# Editing a minibinder against a Planctomycetota response regulator

The target is a response regulator from Planctomycetota, or possibly one domain of it.

Target sequence: MLAKQAAMSRRGTVLLVDDNELFRESLADLLALEGAEICEAANGREALEKAKSRALDLAVLDLNLPDTTGVKVYSEIVRVQPTPCIFMTAEAEAALVDEAFELHPLELLRKPFEIGVFRDLVRRVLFGK

Starting binder sequence: SLRKAKKEANDREFGNLYAKRLAERLLRRLAAGEGAEEGETEEEALERAIQNVKDEGHLDAFQMEVFAKRARELVREAQ

Here is the predicted structure of the unmutated complex.
């Protein structure tokens, strides 16, 4: 009984970092419908503040942010807590992509990506499905 | 195979939902006056915003069509 109730009450927490508010909020809505708990950030500084204040189960990071790169943000997140990540990018220089892969992300998704593929990946990470 | 076809149909449905949700959020922003330019009609503001979303590359061509159709429907319904 207690284990079932604890499992039903737990949500996987995703940090979602992208400076495009319309895209980010819309994607967060879809993940919330899947049962995820979403922390949103518009830039690297906000992302790190939230990583220091909350336990995270997944980080989803745009590689290009207004104040820094997703690679630098993720490097700092893992110093605070171990967290798997998914990187997103619309455009990225080859060097930045190479740096991203050296951090061993679960996936690097090029925009536009299929939202169903993204949903399935997040579901597998958070809920084992 | 059947499994592959079923997955592809499910992925397409989820992509359509995503595009429609993005259209709904766009409408809320337009209704709040975000990005409004002086002298623009509501229809002109909508079409400019749709073009901006297309140019930003967040949606593929199919999703973009679903998004634009939904956004235009929402504006007409708000009349």
């Amino acid at each position: 009984m207690l284990a079932k109730q604890a499992a039903m009450s737990r949500r996987g927490t995703v940090l979602l970092v992208d400076d495009n508010e319309l895209f980010r909020e819309s994607l967060a809505d879809l993940l919330a419908l899947e049962g995820a708990e979403i922390c949103e950030a518009a830039n690297g500084r906000e992302a790190l503040e939230k990583a220091k204040s909350r336990a995270l189960d997944l980080a989803v990071l745009d590689l290009n942010l207004p104040d820094t790169t997703g690679v630098k943000v993720y490097s700092e997140i893992v110093r605070v807590q171990p967290t798997p990540c998914i990187f997103m990018t619309a455009e990225a220089e080859a060097a930045l992509v190479d740096e991203a892969f050296e951090l061993h992300p679960l996936e690097l998704l090029r925009k536009p990506f299929e939202i169903g593929v993204f949903r399935d990946l997040v579901r597998r990470v958070l809920f084992g499905k | 195979s059947l499994r592959k076809a079923k997955k592809e149909a499910n992925d397409r449905e989820f992509g359509n939902l995503y595009a429609k949700r993005l259209a709904e959020r766009l409408l809320r922003r337009l209704a709040a006056g975000e990005g409004a330019e002086e002298g623009e009609t509501e229809e002109e503001a909508l079409e400019r915003a749709i073009q901006n979303v297309k140019d930003e590359g967040h949606l593929d061509a199919f999703q973009m069509e679903v998004f634009a159709k939904r956004a235009r429907e929402l504006v007409r319904e708000a009349q």

However plausible they seem, the structures and binding effects described here are all computed predictions, not measurements.

1. The first mutant carries Y18F, in helix 1 of the binder. The contacts of Y18 are unknown, because the model cannot place the starting design on the target reliably. Predicted binding is much stronger, and this mutant becomes the parent, the best design so far and the basis for further edits. F18 lies against target F23, S26, L27, L30 and I115, a largely hydrophobic patch. The edit removes only a hydroxyl, which suggests that a polar tip on so large a ring is hard to accommodate there.

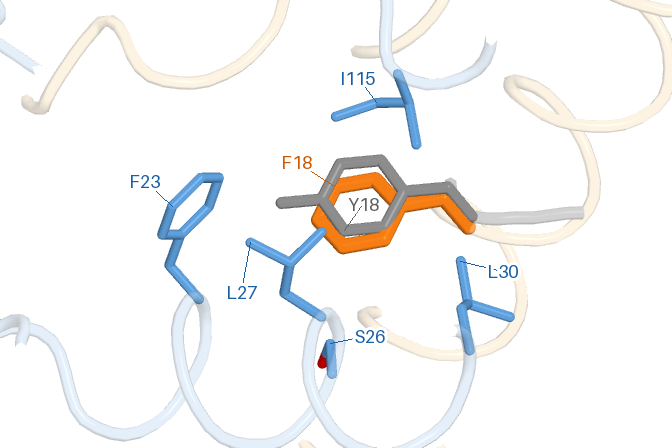
Y18F beside target F23, S26, L27, L30 and I115, with the old side chain in gray, the new one in orange and target residues in blue. Here and below, any dashes link polar atoms that lie close in one sampled model; the description keeps to bonds found in a majority of the models.

2. R25Q changes a helix 1 arginine that rests against target E25 and S26 and forms salt bridges with target E25 and D29. The mutant greatly underperforms the parent in silico, so the arginine stays. Q25 still meets target S26 and hydrogen-bonds to D29, while binder R29 gains contact with target E21. The likely cost is the lost positive charge, since a neutral amide cannot form salt bridges with this acidic stretch.

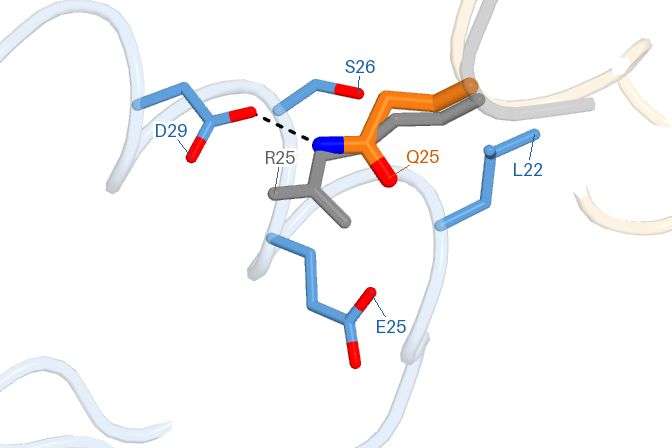
R25Q with target L22, E25, S26 and D29.

3. L59F alters a binder loop, where leucine only grazes target P112. The edit is predicted to be very harmful and is dropped. F59 reaches target F23 and binder D11 pairs with target R119, but binder R25 loses contact with target S26, as does binder L26 with target L22. The larger ring may make room for itself at the expense of packing along helix 1.

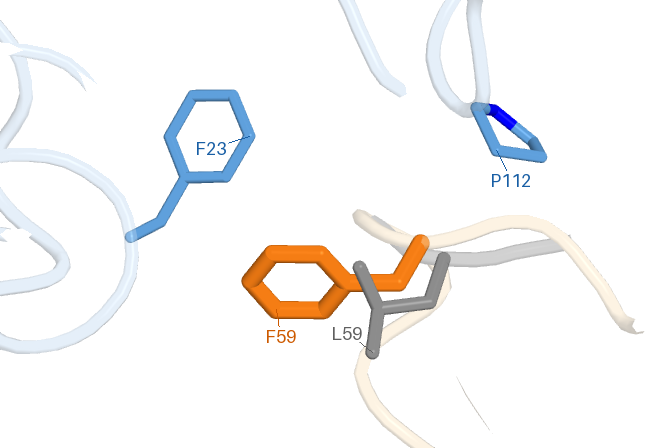
L59F with target F23 and P112.

4. L30R replaces a leucine in binder helix 1 that has no persistent contact with the target. By the model, this mutant is far more likely to bind, and it becomes the parent, carrying both Y18F and L30R. R30 makes no lasting contact either, but the binder shifts. Binder K7 now lies against target E114, and binder N10 meets target G116 and hydrogen-bonds to R119. Target D120 loses its salt bridge with binder K7 but is also relieved of the nearby negative charge of binder D11, and binder F14 leaves target L30. The benefit may come from this new seating, although the contacts do not explain how arginine brings it about.

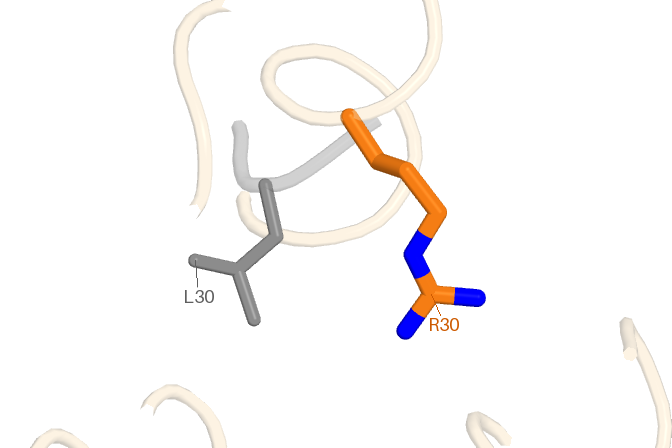
L30R, with the old binder laid onto the new pose and no target residue near enough to draw.

5. F14H changes a helix 1 phenylalanine that sits against target F23, S26, L27 and I115. Predicted binding is much weaker, and the parent is kept. In a shifted pose, H14 contacts target G116 and R119, hydrogen-bonding to the latter. Binder K7 and N10 lose their recently gained contacts, and binder D11 approaches the like charges of target E114 and D120. The smaller, more polar ring probably suits the hydrophobic patch poorly.

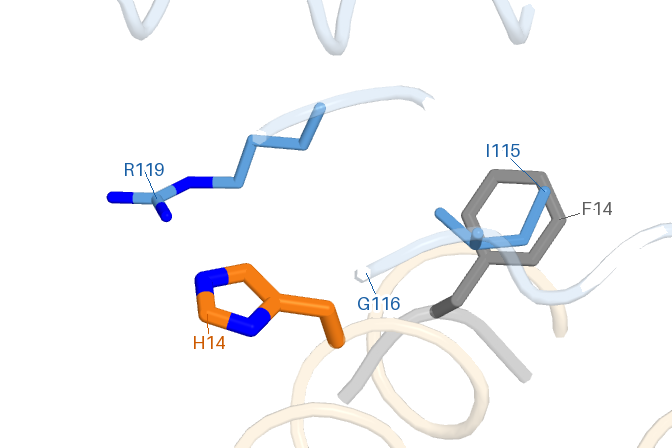
F14H with target I115, G116 and R119, the old binder laid onto the new pose.

6. G15A adds a methyl group at a helix 1 position with no consistent target contact. The edit is predicted to be harmless but no real help, and it is not kept. A15 likewise finds no steady partner. Alanine generally favors a helix more than glycine does, but no such benefit shows here.

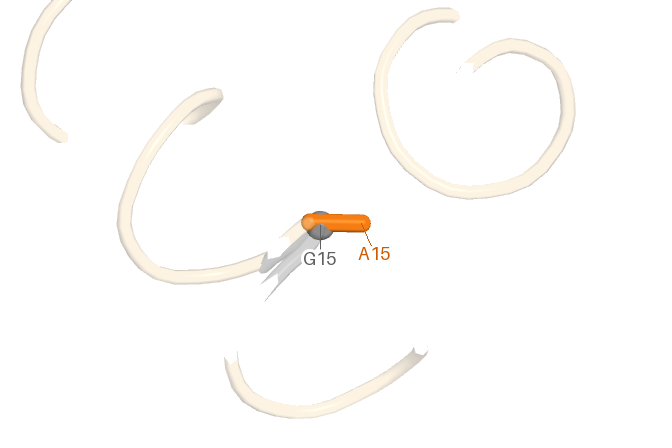
G15A, with no target residue near enough to draw.

7. F14W enlarges the binder ring that contacts target F23, S26, L27 and I115. In silico the mutant performs about as well as the parent, which is retained. W14 touches the same residues, and binder L17 gains contact with target L33. Set beside F14H, this suggests that the patch needs a large hydrophobic side chain but allows some freedom in its shape.

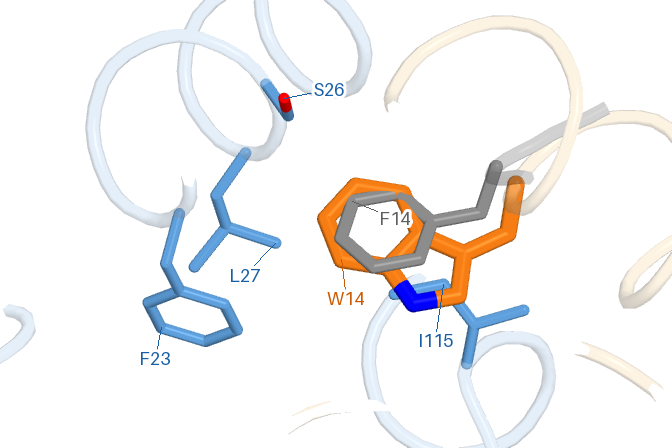
F14W with target F23, S26, L27 and I115.

8. F18N puts a small amide in place of the helix 1 ring that, in the current parent, contacts target L22, F23 and S26. Predicted binding is essentially unchanged, and F18 stays. N18 touches target S26 and hydrogen-bonds to it, while binder H58 loses its hydrogen bond to target K111. The new bond may offset the lost packing. A ring thus seems dispensable in this pose, and Y18F may have helped mainly by removing an ill-fitting tyrosine.

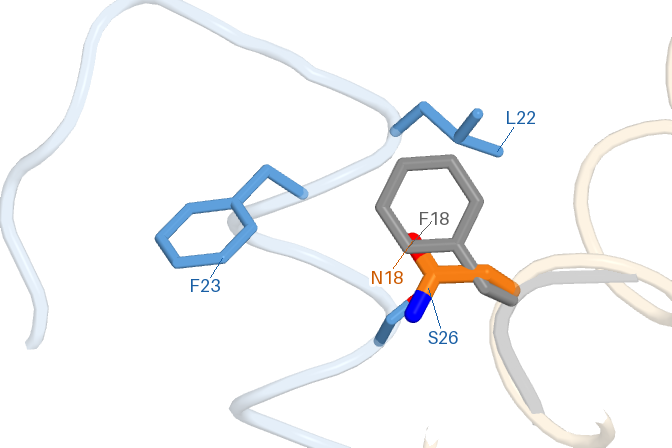
F18N with target L22, F23 and S26.

9. E13W replaces a helix 1 glutamate that forms a salt bridge with target R119. The mutant is less likely to bind, by the model, and is set aside. W13 lies against target L30, L33 and R119, and binder L17 also reaches target L33. The added hydrophobic contact apparently fails to repay the loss of the charge pair.

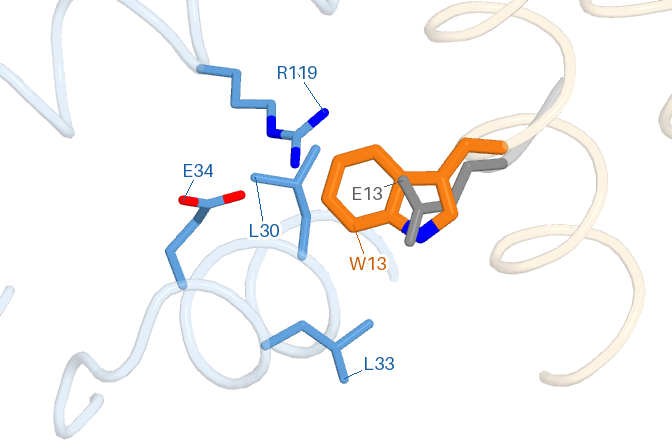
E13W with target L30, L33, E34 and R119.

10. K6G removes a helix 1 side chain that only brushes target D120. The edit is predicted to be neutral, so the parent stands. G6 has no regular contact with the target, which suggests that the lysine's glancing touch contributes little, despite the opposite charges.

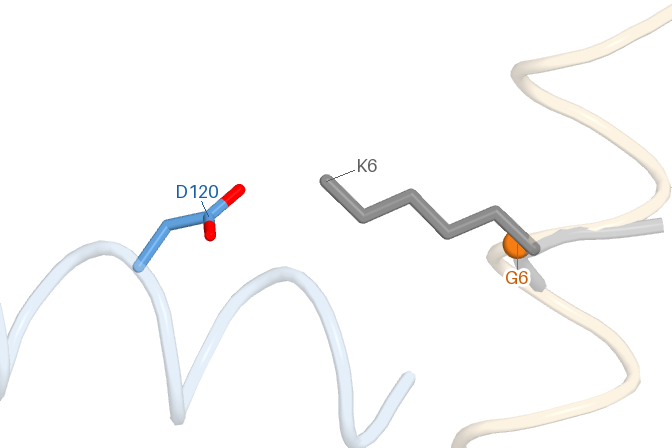
K6G with target D120.

11. L59A shortens the binder's loop leucine, which makes only slight contact with target P112. The mutant underperforms in silico by a wide margin and is discarded. A59 still grazes P112, but the pose changes. Binder K7 leaves target E114 for a salt bridge with D120, binder N10 loses target G116 and R119, and binder D11 moves against target G116 and near the like charge of E114. Leucine may therefore help position the binder in a way that its sparse target contact does not reveal.

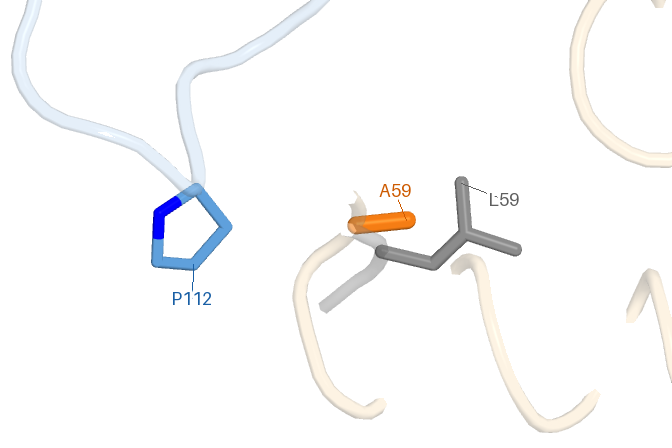
L59A with target P112, the old binder laid onto the new pose.

12. L59G removes the same loop side chain altogether from its place near target P112. Predicted binding is far weaker, and leucine is retained. G59 remains in marginal contact with P112, but the binder shifts and its K7 and N10 lose the same contacts. Salt bridges from binder K7 to target D120 and from binder D11 to target R119 do not compensate. With phenylalanine, alanine and glycine all disfavored, the loop probably depends on leucine's particular size and shape.

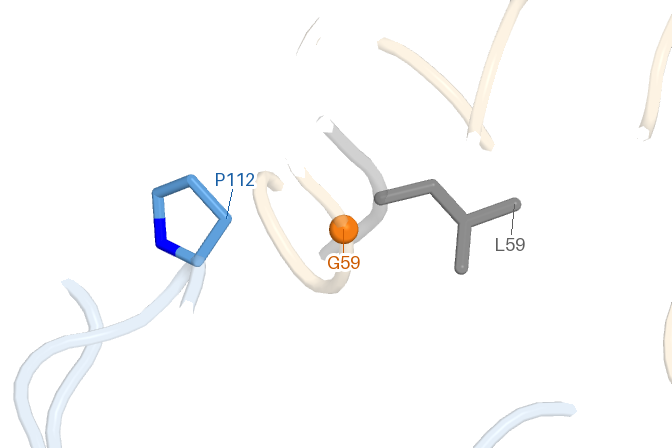
L59G with target P112, the old binder laid onto the new pose.

13. R21N changes a helix 1 arginine that lies against target E25 and forms salt bridges with E25 and D29. By the model, the mutant is about as likely to bind as the parent, and it is not carried forward. N21 hydrogen-bonds to target S26 and D29, while the bond from binder H58 to target K111 disappears. Hydrogen bonds seem an adequate substitute here, perhaps because binder R25 still supplies positive charge nearby.

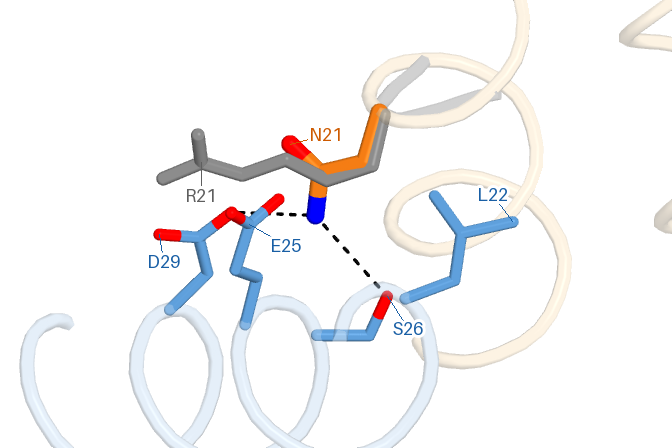
R21N with target L22, E25, S26 and D29.

14. F14A leaves only a methyl group where the binder's ring meets target F23, S26, L27 and I115. This edit is predicted to be severely harmful and is rejected. A14 merely skims target I115, G116 and R119. As the pose shifts, binder F18 reaches target L27, but binder K7, N10 and E13 lose their respective interactions with target E114, G116 and R119. The result supports the inference that hydrophobic bulk at position 14 anchors the helix.

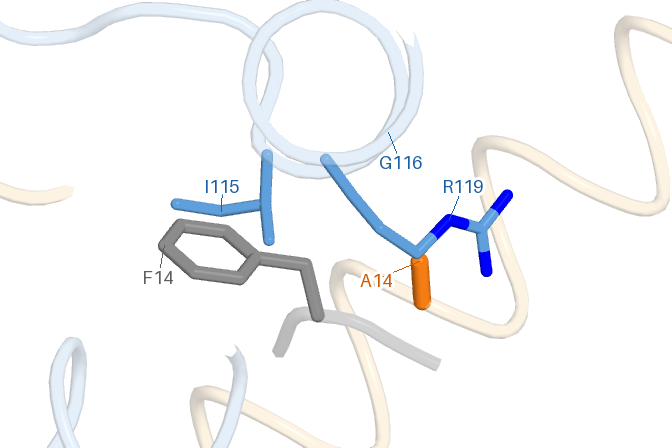
F14A with target I115, G116 and R119, the old binder laid onto the new pose.

15. Q63I alters binder helix 3, where glutamine lightly touches target F113 and I115. The model makes binding much less likely, so glutamine stays. I63 has no sustained target contact, and the binder moves, with its K7, N10 and E13 losing the same interactions as in F14A. Binder K7 and D11 pair with target D120 and R119, respectively, although D11 also nears the like-charged D120. A branched, nonpolar side chain may disturb the local fit, but the contacts leave the cause unclear.

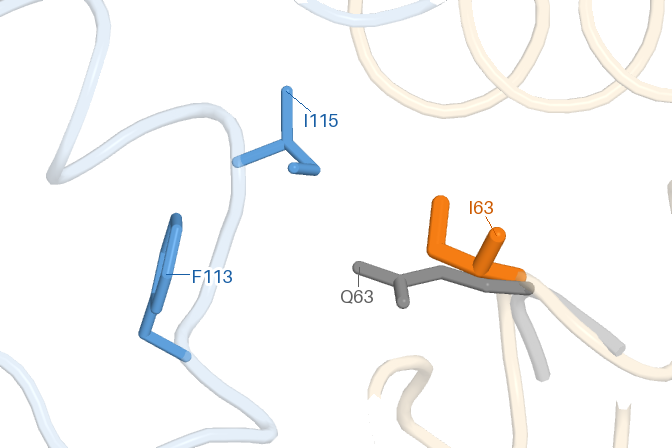
Q63I with target F113 and I115, the old binder laid onto the new pose.

16. D11E lengthens a helix 1 acid that just reaches target E114 and I115. Predicted binding hardly changes, and the parent is kept. E11 lies against both residues and hydrogen-bonds to the backbone of target I115 and G116, while binder K7 gains a salt bridge with target E114. These gains may be offset by the cost of drawing a carboxylate out of water beside another acid.

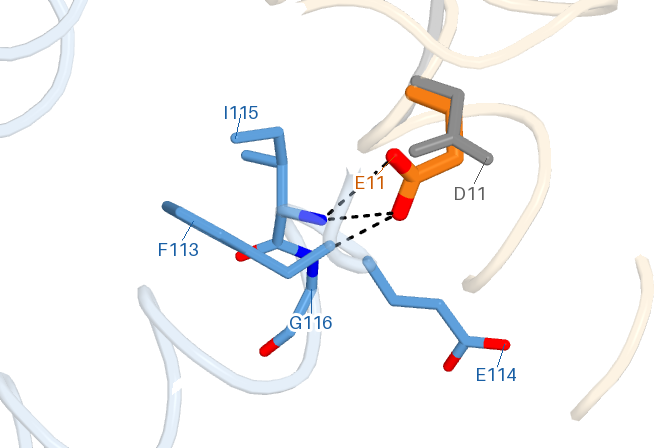
D11E with target F113, E114, I115 and G116.

The best design overall is mutant 4, which carries Y18F and L30R. It far outperforms the starting design in silico, and its interface is predicted with confidence.

Final binder sequence: SLRKAKKEANDREFGNLFAKRLAERLLRRRAAGEGAEEGETEEEALERAIQNVKDEGHLDAFQMEVFAKRARELVREAQ

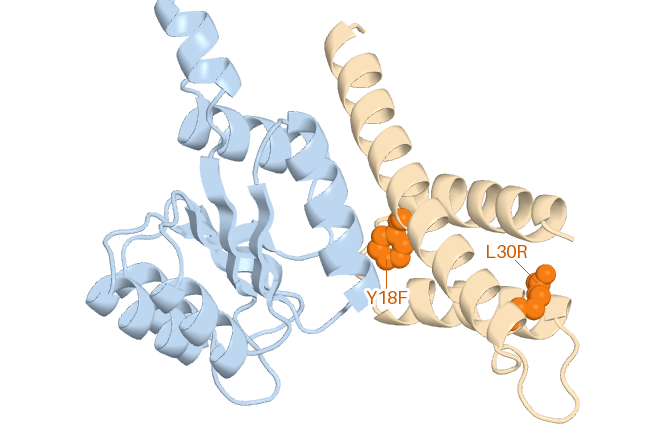
The final complex, with the target in pale blue, the binder in pale orange and the side chains changed by Y18F and L30R as orange spheres.

For this target, the predictions favor a helix that sets a large hydrophobic ring at binder position 14, phenylalanine or tryptophan, against target F23, S26, L27 and I115. Binder L17, F18 and L22 extend the packing, although position 18 also accepts a hydrogen-bonding asparagine. Polar contacts flank this core. On one side, binder N10 and E13 engage target R119, and binder K7 meets target E114. On the other, binder R21 and R25 face target E21, E25 and D29, with the charge appearing more important at position 25. Binder E56, H58 and D60 add contacts around target N20, K111 and P112.

The predictions also favor binder R30, L59 and Q63, which seem to influence the pose while touching the target little or not at all. They argue against tyrosine at binder position 18, a small or polar residue at 14, resizing L59, isoleucine at 63, and giving up the salt bridges at 13 or 25, even in exchange for new contacts.